# Mutating a minibinder against a YjgF family protein

A phenylalanine projects from a strand of the target, a YjgF family translation initiation inhibitor from Pseudomonadota, and meets a cluster of valines on a 70-residue minibinder. All structures and binding outcomes here come from computation, not from measurement.

Target sequence: MRAGSRLLFIAGQGGEDSNGRLSPLFAEQARQALANVELALASRGASLAQVFKLTLLIVEHSEARLCQWVAEADRAWGPHMKPTCTLIPVPRLALDGMLVEIEAVAAL

Starting binder: GPNMRLVKRFAAVLEDADGNPIDAVVEIWVDDDPENPSWEVRVKYRWKGVTRERSARAPARAKSILVDLN

Folding the sequences together gives this model.
Amino acid sequence: MRAGSRLLFIAGQGGEDSNGRLSPLFAEQARQALANVELALASRGASLAQVFKLTLLIVEHSEARLCQWVAEADRAWGPHMKPTCTLIPVPRLALDGMLVEIEAVAAL
Amino acid sequence: GPNMRLVKRFAAVLEDADGNPIDAVVEIWVDDDPENPSWEVRVKYRWKGVTRERSARAPARAKSILVDLN
């Protein structure tokens, strides 16, 4: 850890859009949750490239949802190395219909 | 505060300026006070043989917490 290093902990982000709505489709929620993580990072002048750890909580997890998540993460990080990720299947999240929640940690 | 509840603890490996690994433990604590809910991040690590702890606290509505390890 470099002198002056700071850690930015992003509170778990669900897939709610700007109107608070949740898509019924997992891939759409995952994409929106990543966008919400990006917004939270940007509010502190950070980007996905500085994220080194993800925790991913998924309702009704399956290999199909794993593949959908990987596709969204690949698109979001593009040429940058993706952070390490712990995927945790859970019975439910905070809201009815919420299928995914993403926690992130970035180094600034 | 005295009403904080530990909700998550995990290990992390950080890196110093020379690229050497630093083992750390990260803890997330919450205060479920219905009038003033908050969360706190605590990071404990060894740096040059000394155990250090840094923390920061924010209202539950905050989308992030910044912890300065310097």

The phenylalanine is target F9. Binder residues 63 to 69 run alongside its strand, pairing with it through backbone hydrogen bonds. Each trial mutates the current lead, initially the starting binder, and is compared with it.

## Trial 1: Position 8

For the variant with K to Q at position 8, binding to the target probably improves. On the binder's first strand, a salt bridge to target E103 becomes a hydrogen bond, and binder F10 gains contact with target K53. A neutral amide may suit a patch that carries both charges. This variant becomes the current lead.

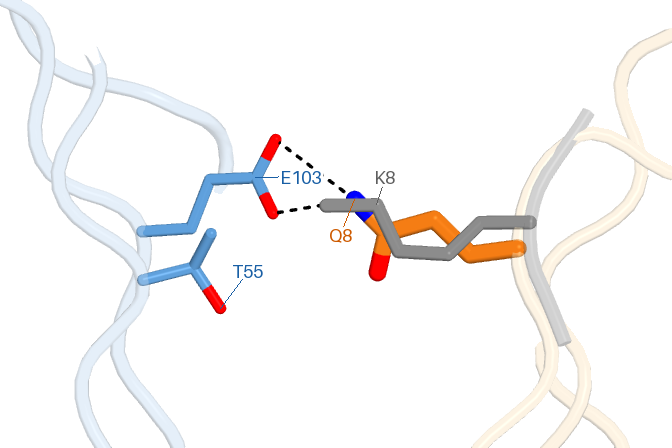
K to Q at position 8 near target T55 and E103, with the old side chain gray, the new one orange and target residues blue. The close-ups each come from a single predicted structure, whose polar contacts are dashed; the text goes by what most predictions agree on, which may be fewer bonds.

## Trial 2: Position 43

Summary for V to P at position 43: a predicted setback. Proline still touches target L7, but it lacks a backbone amide hydrogen and may distort the binder's third strand.

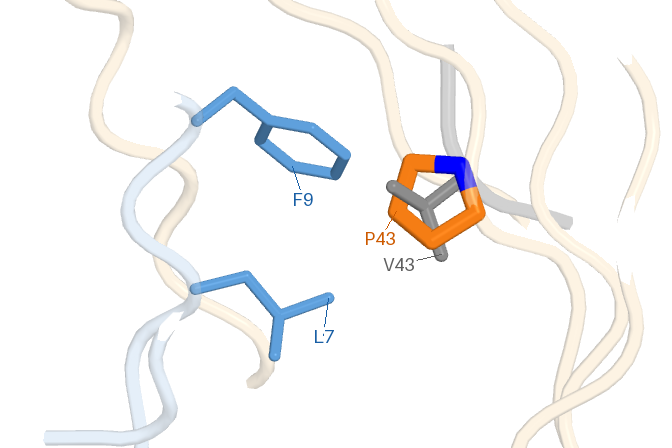
V to P at position 43, with target L7 and F9.

## Trial 3: Positions 8 and 17

If the binder receives Q to V at position 8 and A to D at position 17, it is expected to bind far less strongly. Valine cannot hydrogen bond to target E103, and binder F10 leaves target K53. In a binder loop, D17 touches target R2 as alanine did. The losses point toward position 8, but neither mutation is isolated.

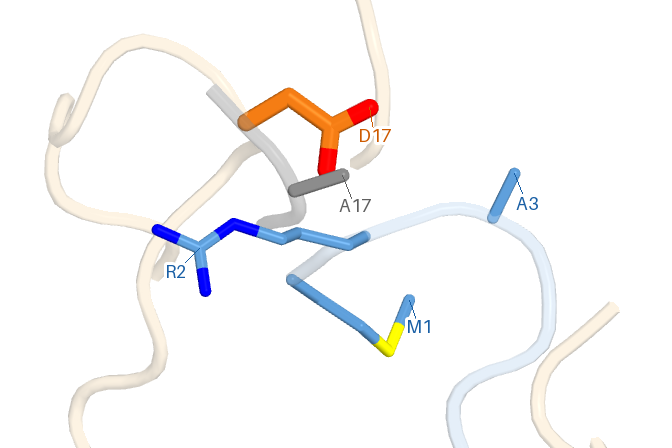
A to D at position 17, with target M1, R2 and A3.

## Trial 4: Position 15

With E to A at position 15, binding probably stays about the same. The first-strand glutamate only grazes target R2 and A3. Alanine rests against target M1 and forms a backbone hydrogen bond with R2, to no evident benefit, so the current lead stays.

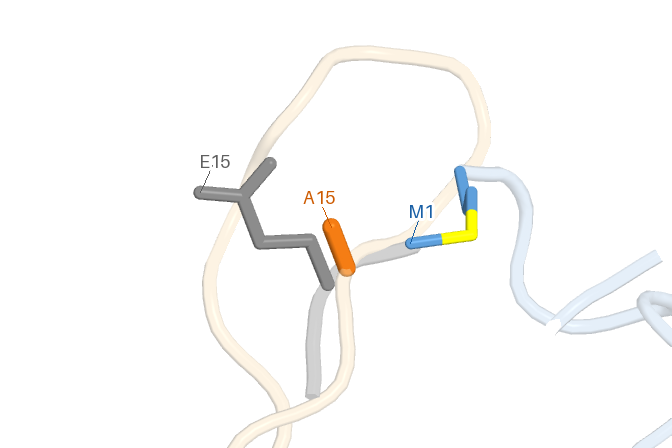
E to A at position 15, with target M1.

## Trial 5: Positions 10 and 17

Summary for F to L at position 10 with A to M at position 17: a modelled setback. Binder M17 keeps the contact with target R2, while L10 loses the one with target K53. A flat ring may cover lysine's hydrocarbon stem better than leucine does, though either mutation could be responsible.

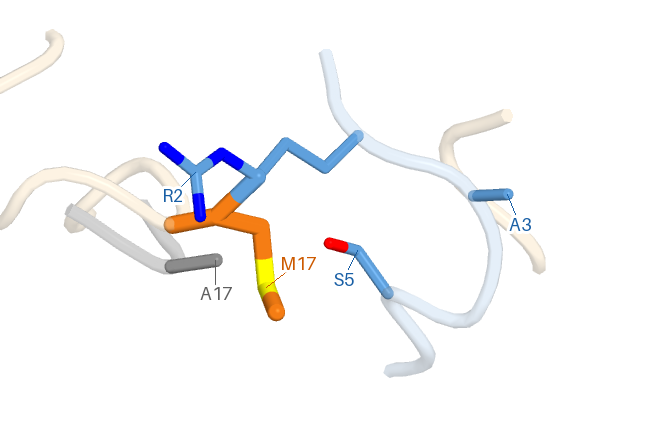
A to M at position 17, with target R2, A3 and S5.

## Trial 6: Position 67

Given V to A at position 67, the binder is predicted to bind about as strongly. This residue on the pairing strand loses contact with target F9 but keeps its backbone hydrogen bond to target L7, suggesting that the side chain matters little. The mutation is not kept.

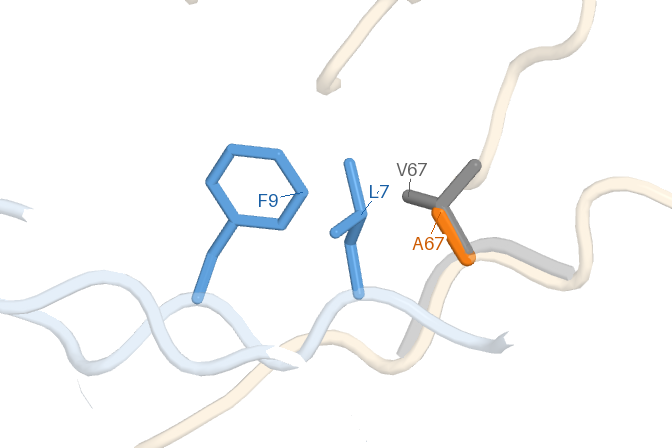
V to A at position 67, with target L7 and F9.

## Trial 7: Positions 8 and 69

For Q to Y at position 8 with L to Y at position 69, binding probably deteriorates sharply. In the current lead, Q8 bonds to target E103, and loop residue L69 pairs with target S5 and touches L7. The variant cannot be placed reliably on the target, so crowding by either ring is only a guess.

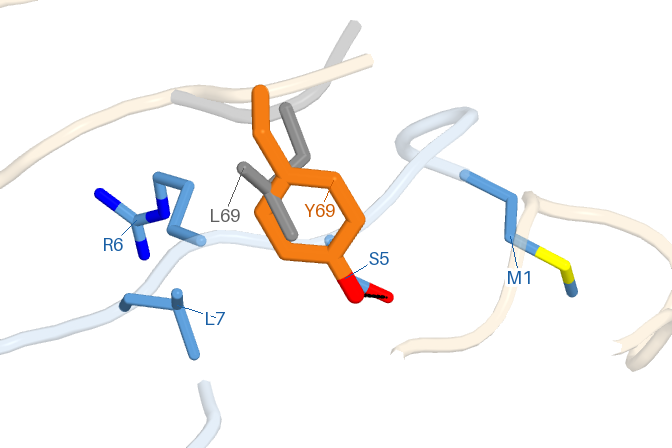
L to Y at position 69, with target M1, S5, R6 and L7.

## Trial 8: Positions 16 and 64

Summary for D to E at position 16 with S to P at position 64: a large predicted setback. Binder D16 only skims the target, whereas S64 touches target L8 and I10 and hydrogen bonds to R44. No trustworthy complex emerges. Proline may disrupt the pairing strand, but it is not tested alone.

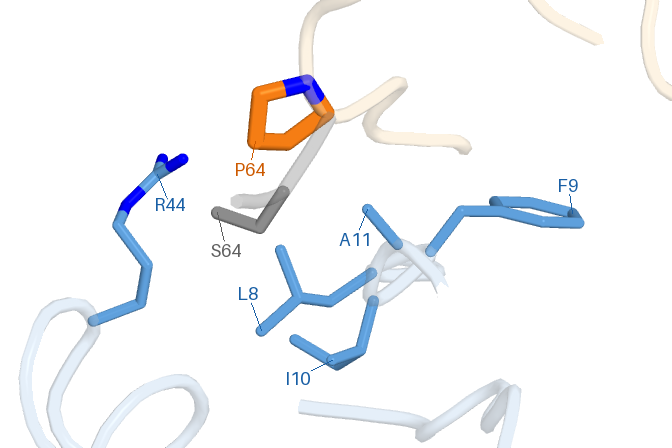
S to P at position 64, with target L8, F9, I10, A11 and R44.

## Trial 9: Position 66

With L to E at position 66, the binder is expected to bind less strongly. Leucine, on the pairing strand, lies against target R6 and L8. Glutamate forms a salt bridge with R6 and touches L108 but abandons L8. Charge pairing apparently does not repay the lost hydrophobic contact.

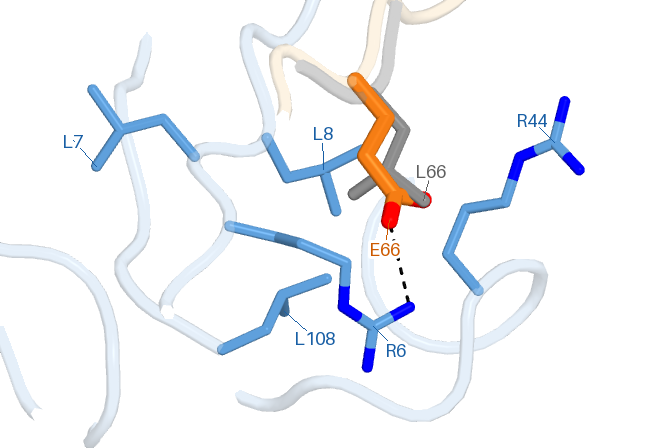
L to E at position 66, with target R6, L7, L8, R44 and L108.

## Trial 10: Position 66

For the variant with L to Y at position 66, binding probably deteriorates greatly. Tyrosine keeps target R6 and L8, reaches R44 and L108, and hydrogen bonds to the R44 backbone. These added contacts do not explain the result; the ring may be too bulky to fit without strain.

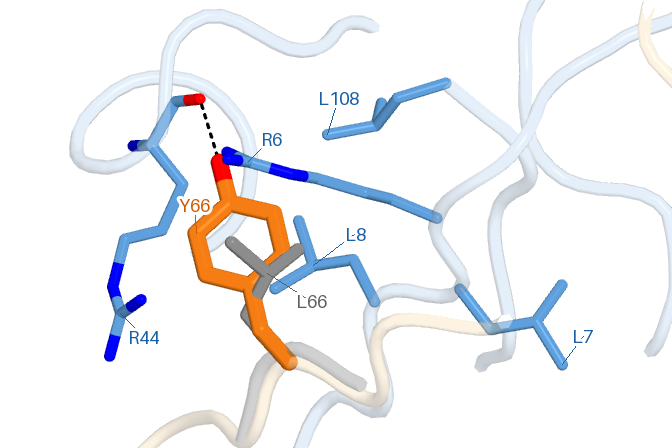
L to Y at position 66, with target R6, L7, L8, R44 and L108.

## Trial 11: Positions 15 and 41

Summary for E to R at position 15 with V to A at position 41: a large predicted improvement. Binder R15 has no lasting target contact, while A41, on the third strand, still touches target F9. Binder I28 now meets F9 too, I22 reaches target M1, and Q8 bonds to target T55, although S64 leaves target L8 and I10.

The smaller alanine may let F9 settle deeper, but the charge reversal could also contribute. Both mutations enter the current lead.

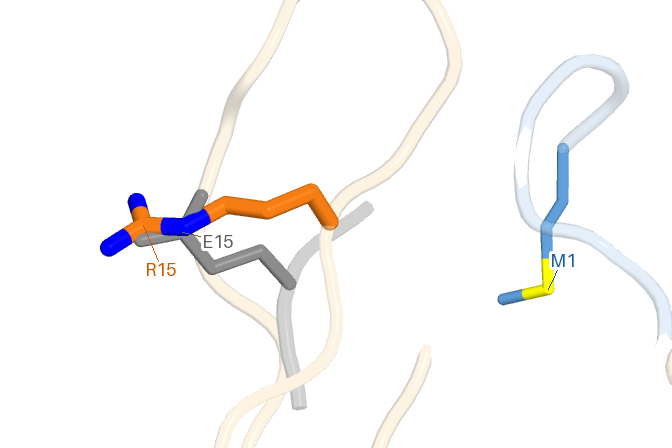
E to R at position 15, with target M1.

## Trial 12: Position 66

If the binder carries L to Q at position 66, it is predicted to bind less strongly. Glutamine touches target R6 but loses L8, as glutamate did. Even an uncharged polar group seems a poor substitute for leucine here.

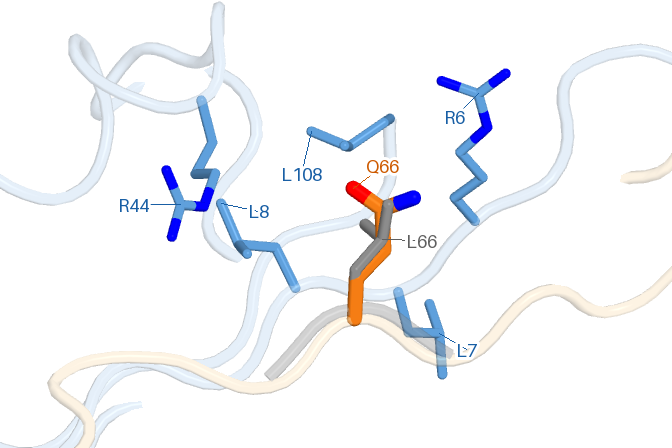
L to Q at position 66, with target R6, L7, L8, R44 and L108.

## Trial 13: Position 64

For S to V at position 64, binding probably persists about unchanged. Valine gives up the hydrogen bond to target R44 and nestles against target L8, I10 and A40, while several binder contacts with target M1 disappear. Gains and losses may cancel, and the current lead keeps serine.

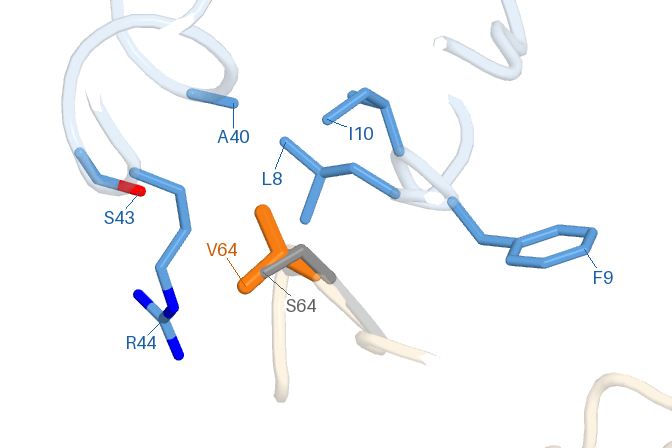
S to V at position 64, with target L8, F9, I10, A40, S43 and R44.

## Trial 14: Positions 15 and 65

Summary for R to Q at position 15 with I to G at position 65: a large computed setback. Binder Q15 merely brushes target A3 and G4. G65 retains the backbone hydrogen bond to target F9, but binder W39 loses target A11. Glycine may loosen the pairing strand, though losing the arginine could matter too.

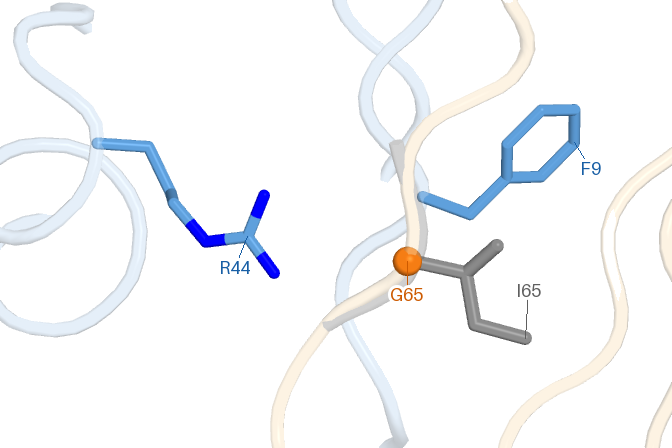
I to G at position 65, with target F9 and R44.

## Trial 15: Position 66

After L to A at position 66, the binder is expected to bind less strongly. Alanine hardly reaches target R6 and L8, and several binder contacts with target M1 vanish. Being nonpolar appears insufficient without leucine's length.

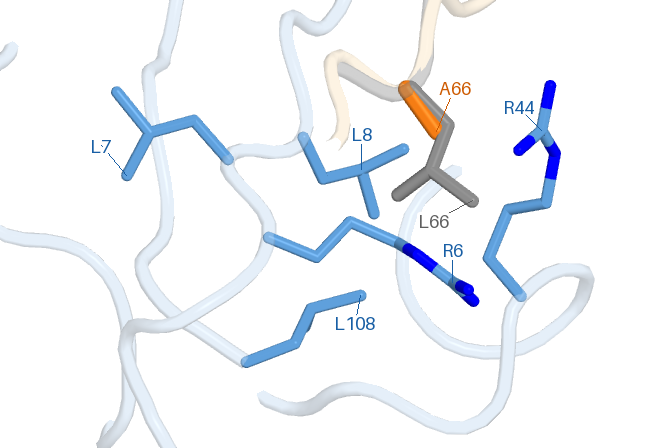
L to A at position 66, with target R6, L7, L8, R44 and L108.

## Trial 16: Position 24

For the variant with A to I at position 24, binding probably improves. Alanine, on the binder's second strand, has no persistent target contact, whereas isoleucine reaches target F52. Binder F10 also gains target F52 and V105, and Q8 regains its bond to target E103. Better burial of this hydrophobic patch plausibly outweighs lost contacts with target M1 and L7. The mutation is kept.

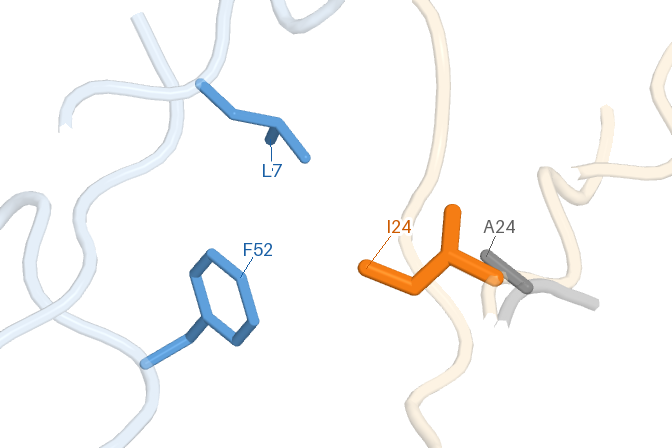
A to I at position 24, with target L7 and F52.

## The resulting design

The best design combines K to Q at position 8, E to R at position 15, A to I at position 24 and V to A at position 41. It is predicted to bind far better than the starting binder, with a confidently modelled interface.

Final binder: GPNMRLVQRFAAVLRDADGNPIDIVVEIWVDDDPENPSWEARVKYRWKGVTRERSARAPARAKSILVDLN

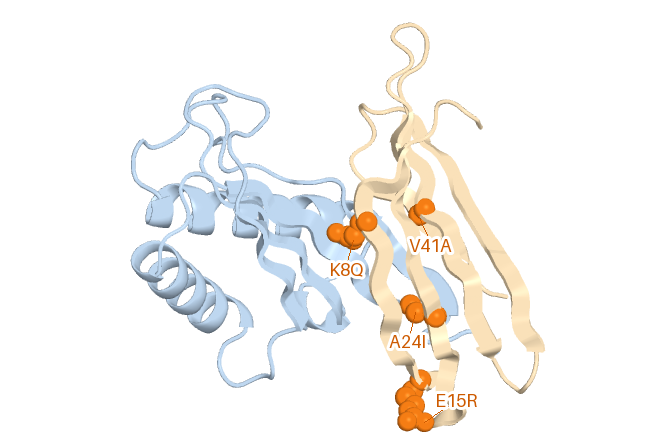
The final complex, with the target pale blue, the binder pale orange and side chains that differ from the start as orange spheres.

## What this target wants

The predictions favor a binder that pairs its backbone with target S5, L7, F9 and A11 and surrounds F9 with nonpolar side chains, here V26, I28, W39, A41, V43 and V67. Alanine at 41 is favored together with arginine at 15, their shares unresolved. Target F52 calls for hydrophobic cover from binder F10, A12, L14 and especially I24. Neutral glutamine at binder position 8 suits target T55 and E103.

At binder position 66, beside target R6 and L8, the predictions prefer leucine to every smaller, polar, charged or aromatic replacement tried. Position 64 tolerates serine or valine, and 67 tolerates alanine. They disfavor proline at 43 and, less certainly because the mutations came in pairs, proline at 64, glycine at 65, valine or tyrosine at 8, leucine at 10 and tyrosine at 69.